The target is the dual specificity phosphatase of Acanthamoeba castellanii medusavirus.

Target sequence: MADCIADLVAPGLYLGNIKALAALVSCESEEQSSWCVVSVLDDIDRHGLQMPRYVHGHHHITIRDAPGDDLSRHFAHAHEFIKKSLEQDKTVLVHCMAGISRSASIVAAHLMLERKIGRDEALAIVKRARPIAGPNHGFRKQLKELEGLIFAK

Starting binder: SKEELFEILMKLDDEVNKEGDKDYDKVEKQEPLMHQLKMYLTLYRKGDEKAKKKLFKVIDKIEEAVKEVEDESKPYAEAVLKYLKYMRKILKQ

Modelled complex:
Amino acid sequence: MADCIADLVAPGLYLGNIKALAALVSCESEEQSSWCVVSVLDDIDRHGLQMPRYVHGHHHITIRDAPGDDLSRHFAHAHEFIKKSLEQDKTVLVHCMAGISRSASIVAAHLMLERKIGRDEALAIVKRARPIAGPNHGFRKQLKELEGLIFAK
Amino acid sequence: SKEELFEILMKLDDEVNKEGDKDYDKVEKQEPLMHQLKMYLTLYRKGDEKAKKKLFKVIDKIEEAVKEVEDESKPYAEAVLKYLKYMRKILKQ
């Protein structure tokens, strides 16, 4: 089991696992208010976990870590949430259960949209910050499709 | 060094991902083993010396998996075996 609960991917932007969420839950309300959270969890995990009640904003994505699930329908809204949160000087945690596939895909999509870079460049940034990160093969395909949309003219 | 191990792991991960982009069925057995390899190497870098034994065990499993690939995937298997050989050499230092 990976012990690295969260890693800094870009200024103010963290990629983490469920222990990172749990650490935030344990913070006092004033400290929580400096954070925004993107949770990428399946339905069972979402309803079985304690959420940080005092964060400035919390964007929830309900999805399994399964190649057939469509994460891409969430890329634009997640990106806008992250972008807005960072513009408001909040620290952003993007997490799933393991911090490997679902949350890494969302962070990669944000980097692609924000910096106008391709999938592999975005994933290299993510993996350099958090070496265990790696989207499943379906999410890799969805990120490649996003790349095509970004660079279409 | 442990940093050398991570650099080799990243190159190995790239090889598996590139082959999987072509045809996931060719890497289906290796993908979960790659996740285990990444996990144990992360622990080993953080000072968990018990992870070293786990690393050797996962390396053995990946070797077994790639020896079963079809002829059309032999260049992929050879690249994986090369990187695993380098990882073993560094781990034994």

All structures and effects described here come from computation, and none has been measured by experiment.

The first trial puts tyrosine in place of Asp13, in the binder's first helix, and glutamate in place of His35, in its second. The variant ranks worse than the starting design, which remains the running best. Asp13 forms a salt bridge with target Lys127, while His35 grazes target Ile100 and Gly134. The variant cannot be placed reliably on the target. Losing the charge pair or putting an acid beside a hydrophobic side chain could each be responsible.

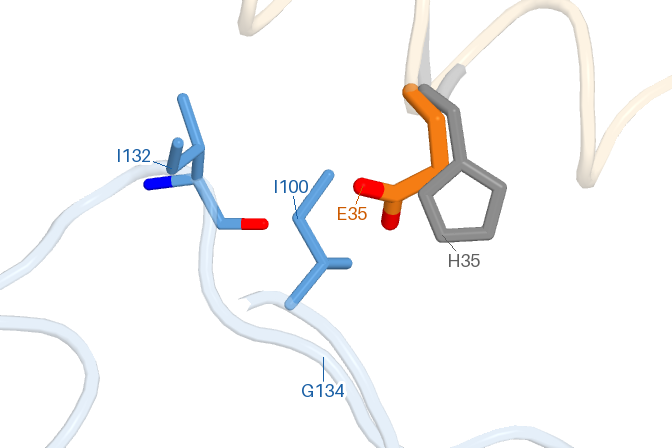
Glutamate in place of His35, laid onto the earlier pose, with the old side chain gray, the new one orange and target Ile100, Ile132 and Gly134 blue. Here and below, any dashes link polar atoms that lie close in one sampled model; only those that persist from model to model count as bonds in the text.

With alanine in place of Asp23, predicted affinity is lower, and the edit is dropped. This binder loop residue has no consistent contact with the target, and the variant's pose is uncertain, so contacts do not explain the loss.

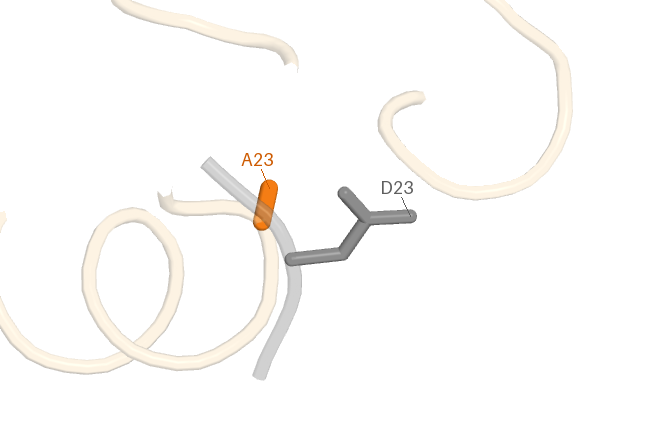
Alanine in place of Asp23, with no target residue near enough to draw.

Isoleucine in place of Met10, in the first helix, ranks better and becomes the running best. The methionine only brushes target Lys127 and Pro131, whereas isoleucine rests against Pro131. Contacts also appear elsewhere: binder Leu9 packs against target Ile132, binder Lys38 hydrogen-bonds to that residue's backbone, and binder Met39 meets target Ile100. A branched, less flexible side chain may seat the proline better and help both helices settle onto the target's loops.

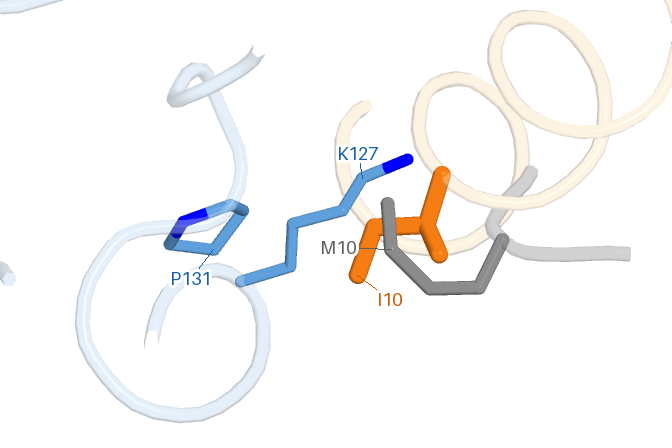
Isoleucine in place of Met10, beside target Lys127 and Pro131.

The next trial combines glutamate in place of Asp13 with arginine in place of Lys38. Predicted affinity is far lower, and neither edit is kept. In the running best, Asp13 pairs with target Lys127, while Lys38, in the second helix, lies against target Ile100 and Ile132 and bonds to the latter's backbone. The variant has no dependable pose. Both edits preserve charge but add length, suggesting that shape matters at one or both sites.

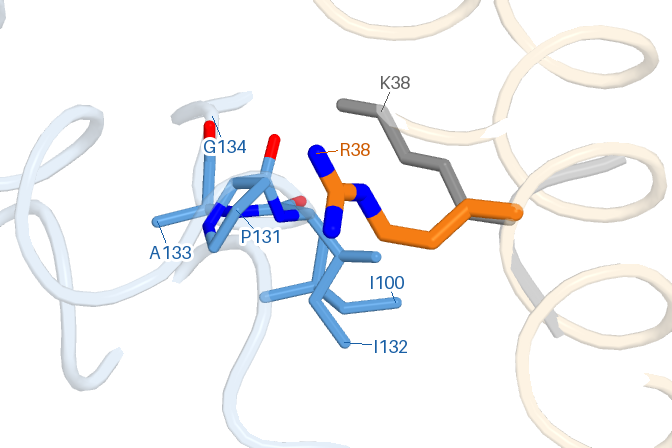
Arginine in place of Lys38, laid onto the earlier pose, near target Ile100 and Pro131 through Gly134.

Aspartate in place of Glu31, in the second helix, ranks far worse and is discarded. The glutamate packs against target Asn136 and His137 and hydrogen-bonds to both the backbone and side chain of that histidine. The new contacts are uncertain, but aspartate is one methylene shorter and probably cannot reach the same partners.

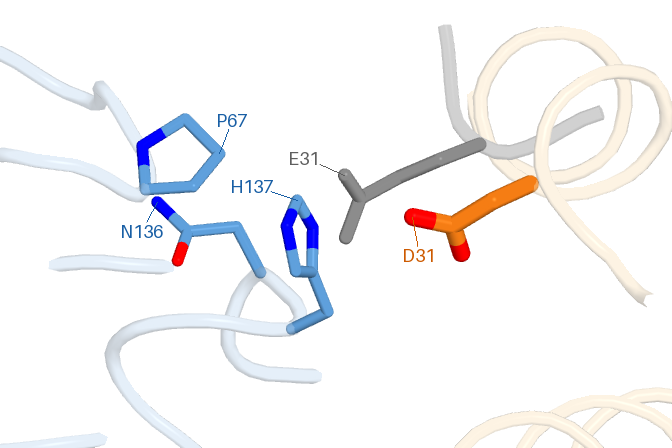
Aspartate in place of Glu31, with target Pro67, Asn136 and His137.

Threonine in place of Leu9 gives far lower predicted affinity, so leucine stays. From the first helix, Leu9 makes a hydrophobic contact with target Ile132, and no trustworthy pose emerges for its replacement. Threonine is shorter, more polar and less suited to a helix, any of which could undermine this contact.

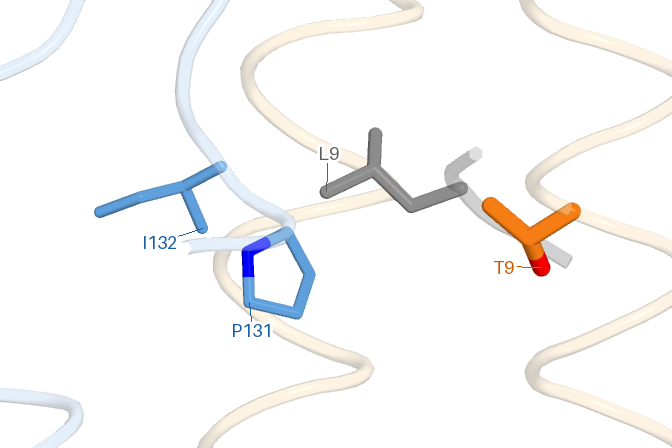
Threonine in place of Leu9, near target Pro131 and Ile132.

With tyrosine in place of Phe6, also in the first helix, predicted affinity is higher, and the edit is carried forward. The ring still lies against target Pro131 and Ile132 and now reaches target Cys4 too, although binder Glu31 loses its packing against target Asn136. The hydroxyl seems to extend the ring's reach without spoiling its fit.

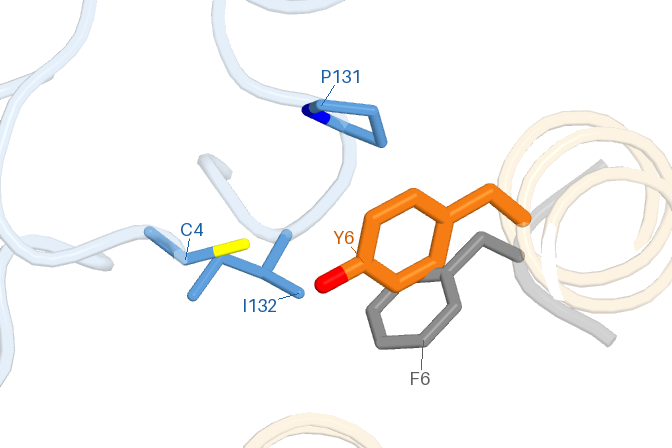
Tyrosine in place of Phe6, among target Cys4, Pro131 and Ile132.

Aspartate in place of Glu31 is now tried on the design carrying Tyr6. It again ranks far worse and is not kept. Here the glutamate packs only against target His137, with its hydrogen bonds intact, while the variant's placement is unreliable. This points to the histidine, more than target Asn136, as the partner that matters.

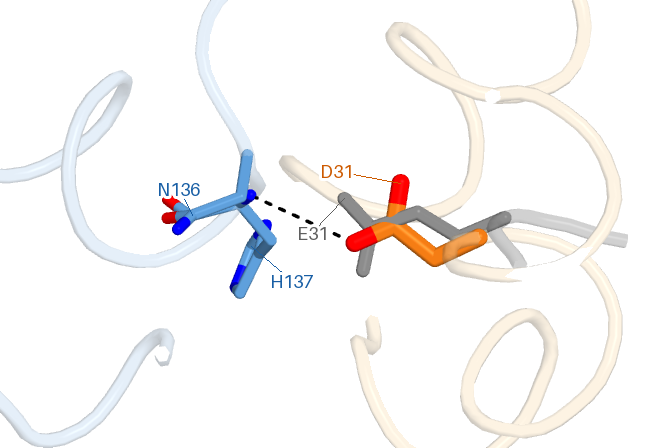
Aspartate in place of Glu31, beside target Asn136 and His137.

Arginine in place of Lys38, this time alone, makes predicted affinity far lower, and lysine is retained. This edit is thus enough to cause a large loss without any change at binder Asp13. Lysine offers a slim hydrocarbon stem to target Ile100 and Ile132, and an amine to the backbone of Ile132. Arginine yields no reliable pose, perhaps because its broad, flat tip cannot fit the same space.

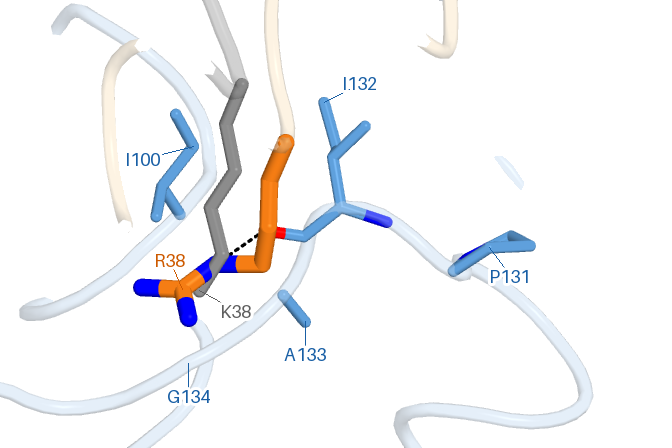
Arginine in place of Lys38, with target Ile100 and Pro131 through Gly134.

Alanine in place of Thr42, in the second helix, ranks better and joins the running best. Old and new side chains alike only skim target Ile132, so the contacts offer no explanation. Alanine favors helices more than threonine does, and may steady the segment that carries binder Lys38.

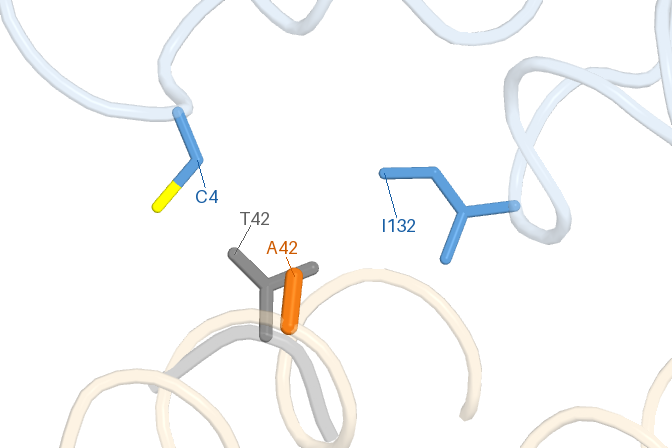
Alanine in place of Thr42, near target Cys4 and Ile132.

On the design carrying Ala42, the edit is once more aspartate in place of Glu31. Predicted affinity is far lower, and glutamate stays. This time the new contacts can be read: the packing and hydrogen bonds with target His137 give way to a glancing touch. That supports the inference that the shorter acid falls short of its partner.

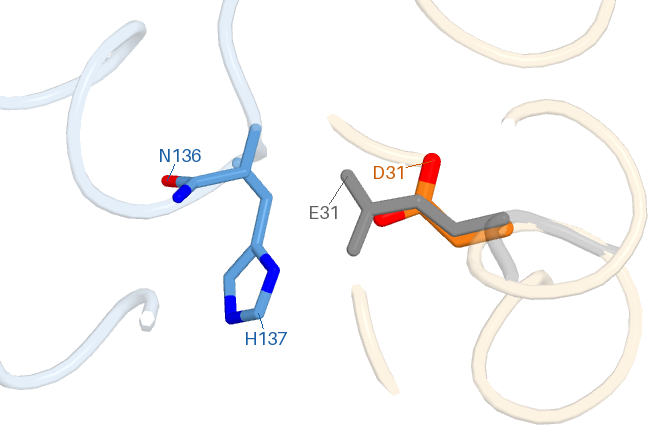
Aspartate in place of Glu31, shown with target Asn136 and His137.

Isoleucine in place of Met39 and alanine in place of Leu43 come together in the second helix. The pair ranks better, and both are carried forward. Binder position 39 is in only marginal contact with target Ile100 before and after, and position 43 has no lasting target contact in either form. The contacts do not account for the gain, and neither edit can be credited alone.

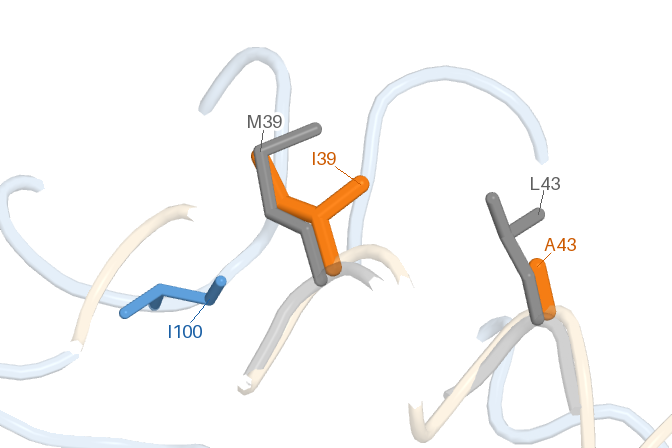
Isoleucine in place of Met39 and alanine in place of Leu43, with target Ile100.

Lysine in place of His35 leaves predicted affinity about the same, so the running best keeps histidine. Packing against target Ile100 is exchanged for a salt bridge with target Asp65, and binder Ile39 now settles against Ile100. The lysine also comes close to the positive charge of target Arg102, however, and that repulsion may cancel the benefit. A new salt bridge has to be judged together with the charges around it.

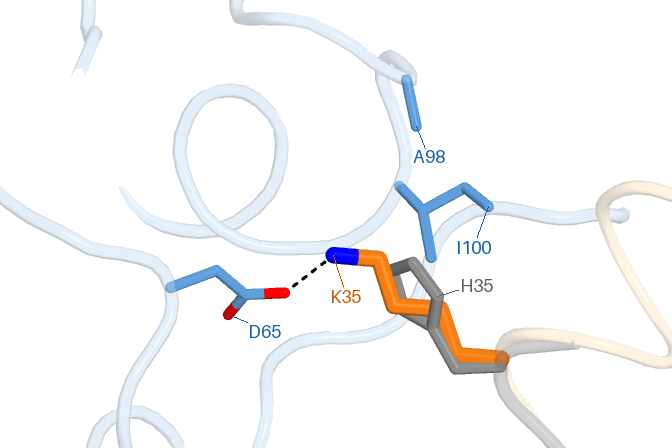
Lysine in place of His35, near target Asp65, Ala98 and Ile100.

Threonine in place of Gly20, in the first helix, ranks about level with the running best and is not adopted. Glycine makes no regular contact with the target, whereas threonine leans on target His137. The added contact may be worth little, or may be offset by the cost of fitting a branched side chain here.

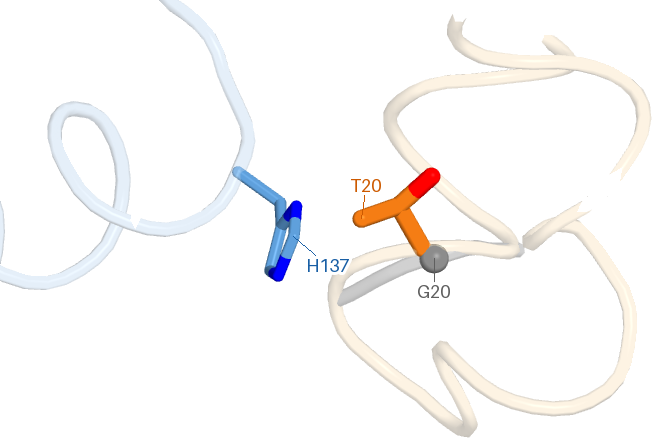
Threonine in place of Gly20, beside target His137.

With leucine in place of Asp21, the design ranks far worse, and aspartate is kept. From the end of the first helix, Asp21 forms salt bridges with target Arg119 and Arg140. The variant's pose is uncertain, but leucine cannot pair with either charge, so the edit probably removes an electrostatic anchor.

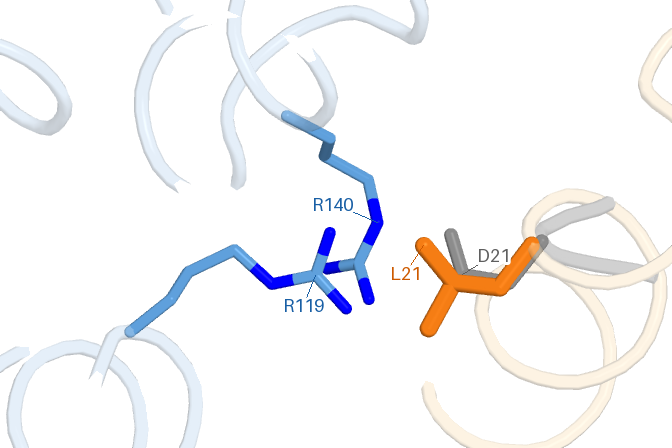
Leucine in place of Asp21, laid onto the earlier pose, with target Arg119 and Arg140.

The overall best design carries tyrosine in place of Phe6, isoleucine in place of Met10 and of Met39, and alanine in place of Thr42 and of Leu43. It ranks far better than the start, and its interface is predicted with confidence.

Final binder: SKEELYEILIKLDDEVNKEGDKDYDKVEKQEPLMHQLKIYLAAYRKGDEKAKKKLFKVIDKIEEAVKEVEDESKPYAEAVLKYLKYMRKILKQ

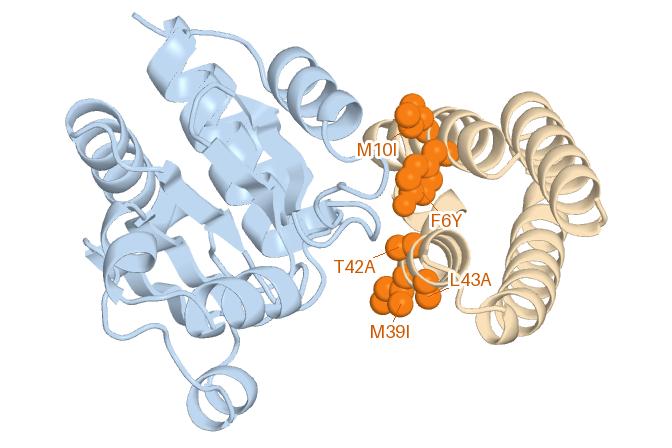
The whole final complex, with the target pale blue, the binder pale orange and the side chains that differ from the start as orange spheres.

Against this target, the predictions favor a binder that covers the hydrophobic loop residues and pairs acids with the basic residues of the helices. Target Pro131 and Ile132 are best met by aromatic Tyr6, aliphatic Leu9 and Ile10, and small Ala42, which packs against Ile132 in the final model. Binder Lys38 spans target Ile100 and Ile132, with binder His35 also resting on Ile100. Binder Ile39 and Ala43 are supported only as a pair.

Among the polar contacts, the predictions favor the reach of glutamate at binder position 31, for hydrogen bonding to the backbone of target His137, and aspartate at position 21, facing target Arg119 and Arg140. Binder Asp13 and Asp14 pair with target Lys127, though no trial isolates their contribution. The edits to avoid, as modelled, are shortening Glu31, enlarging Lys38 to arginine, exchanging Leu9 for polar threonine, and replacing Asp21 or the loop's Asp23 with a nonpolar residue. At positions 31 and 38, keeping the charge is not enough to keep the predicted affinity: length and shape appear to matter too.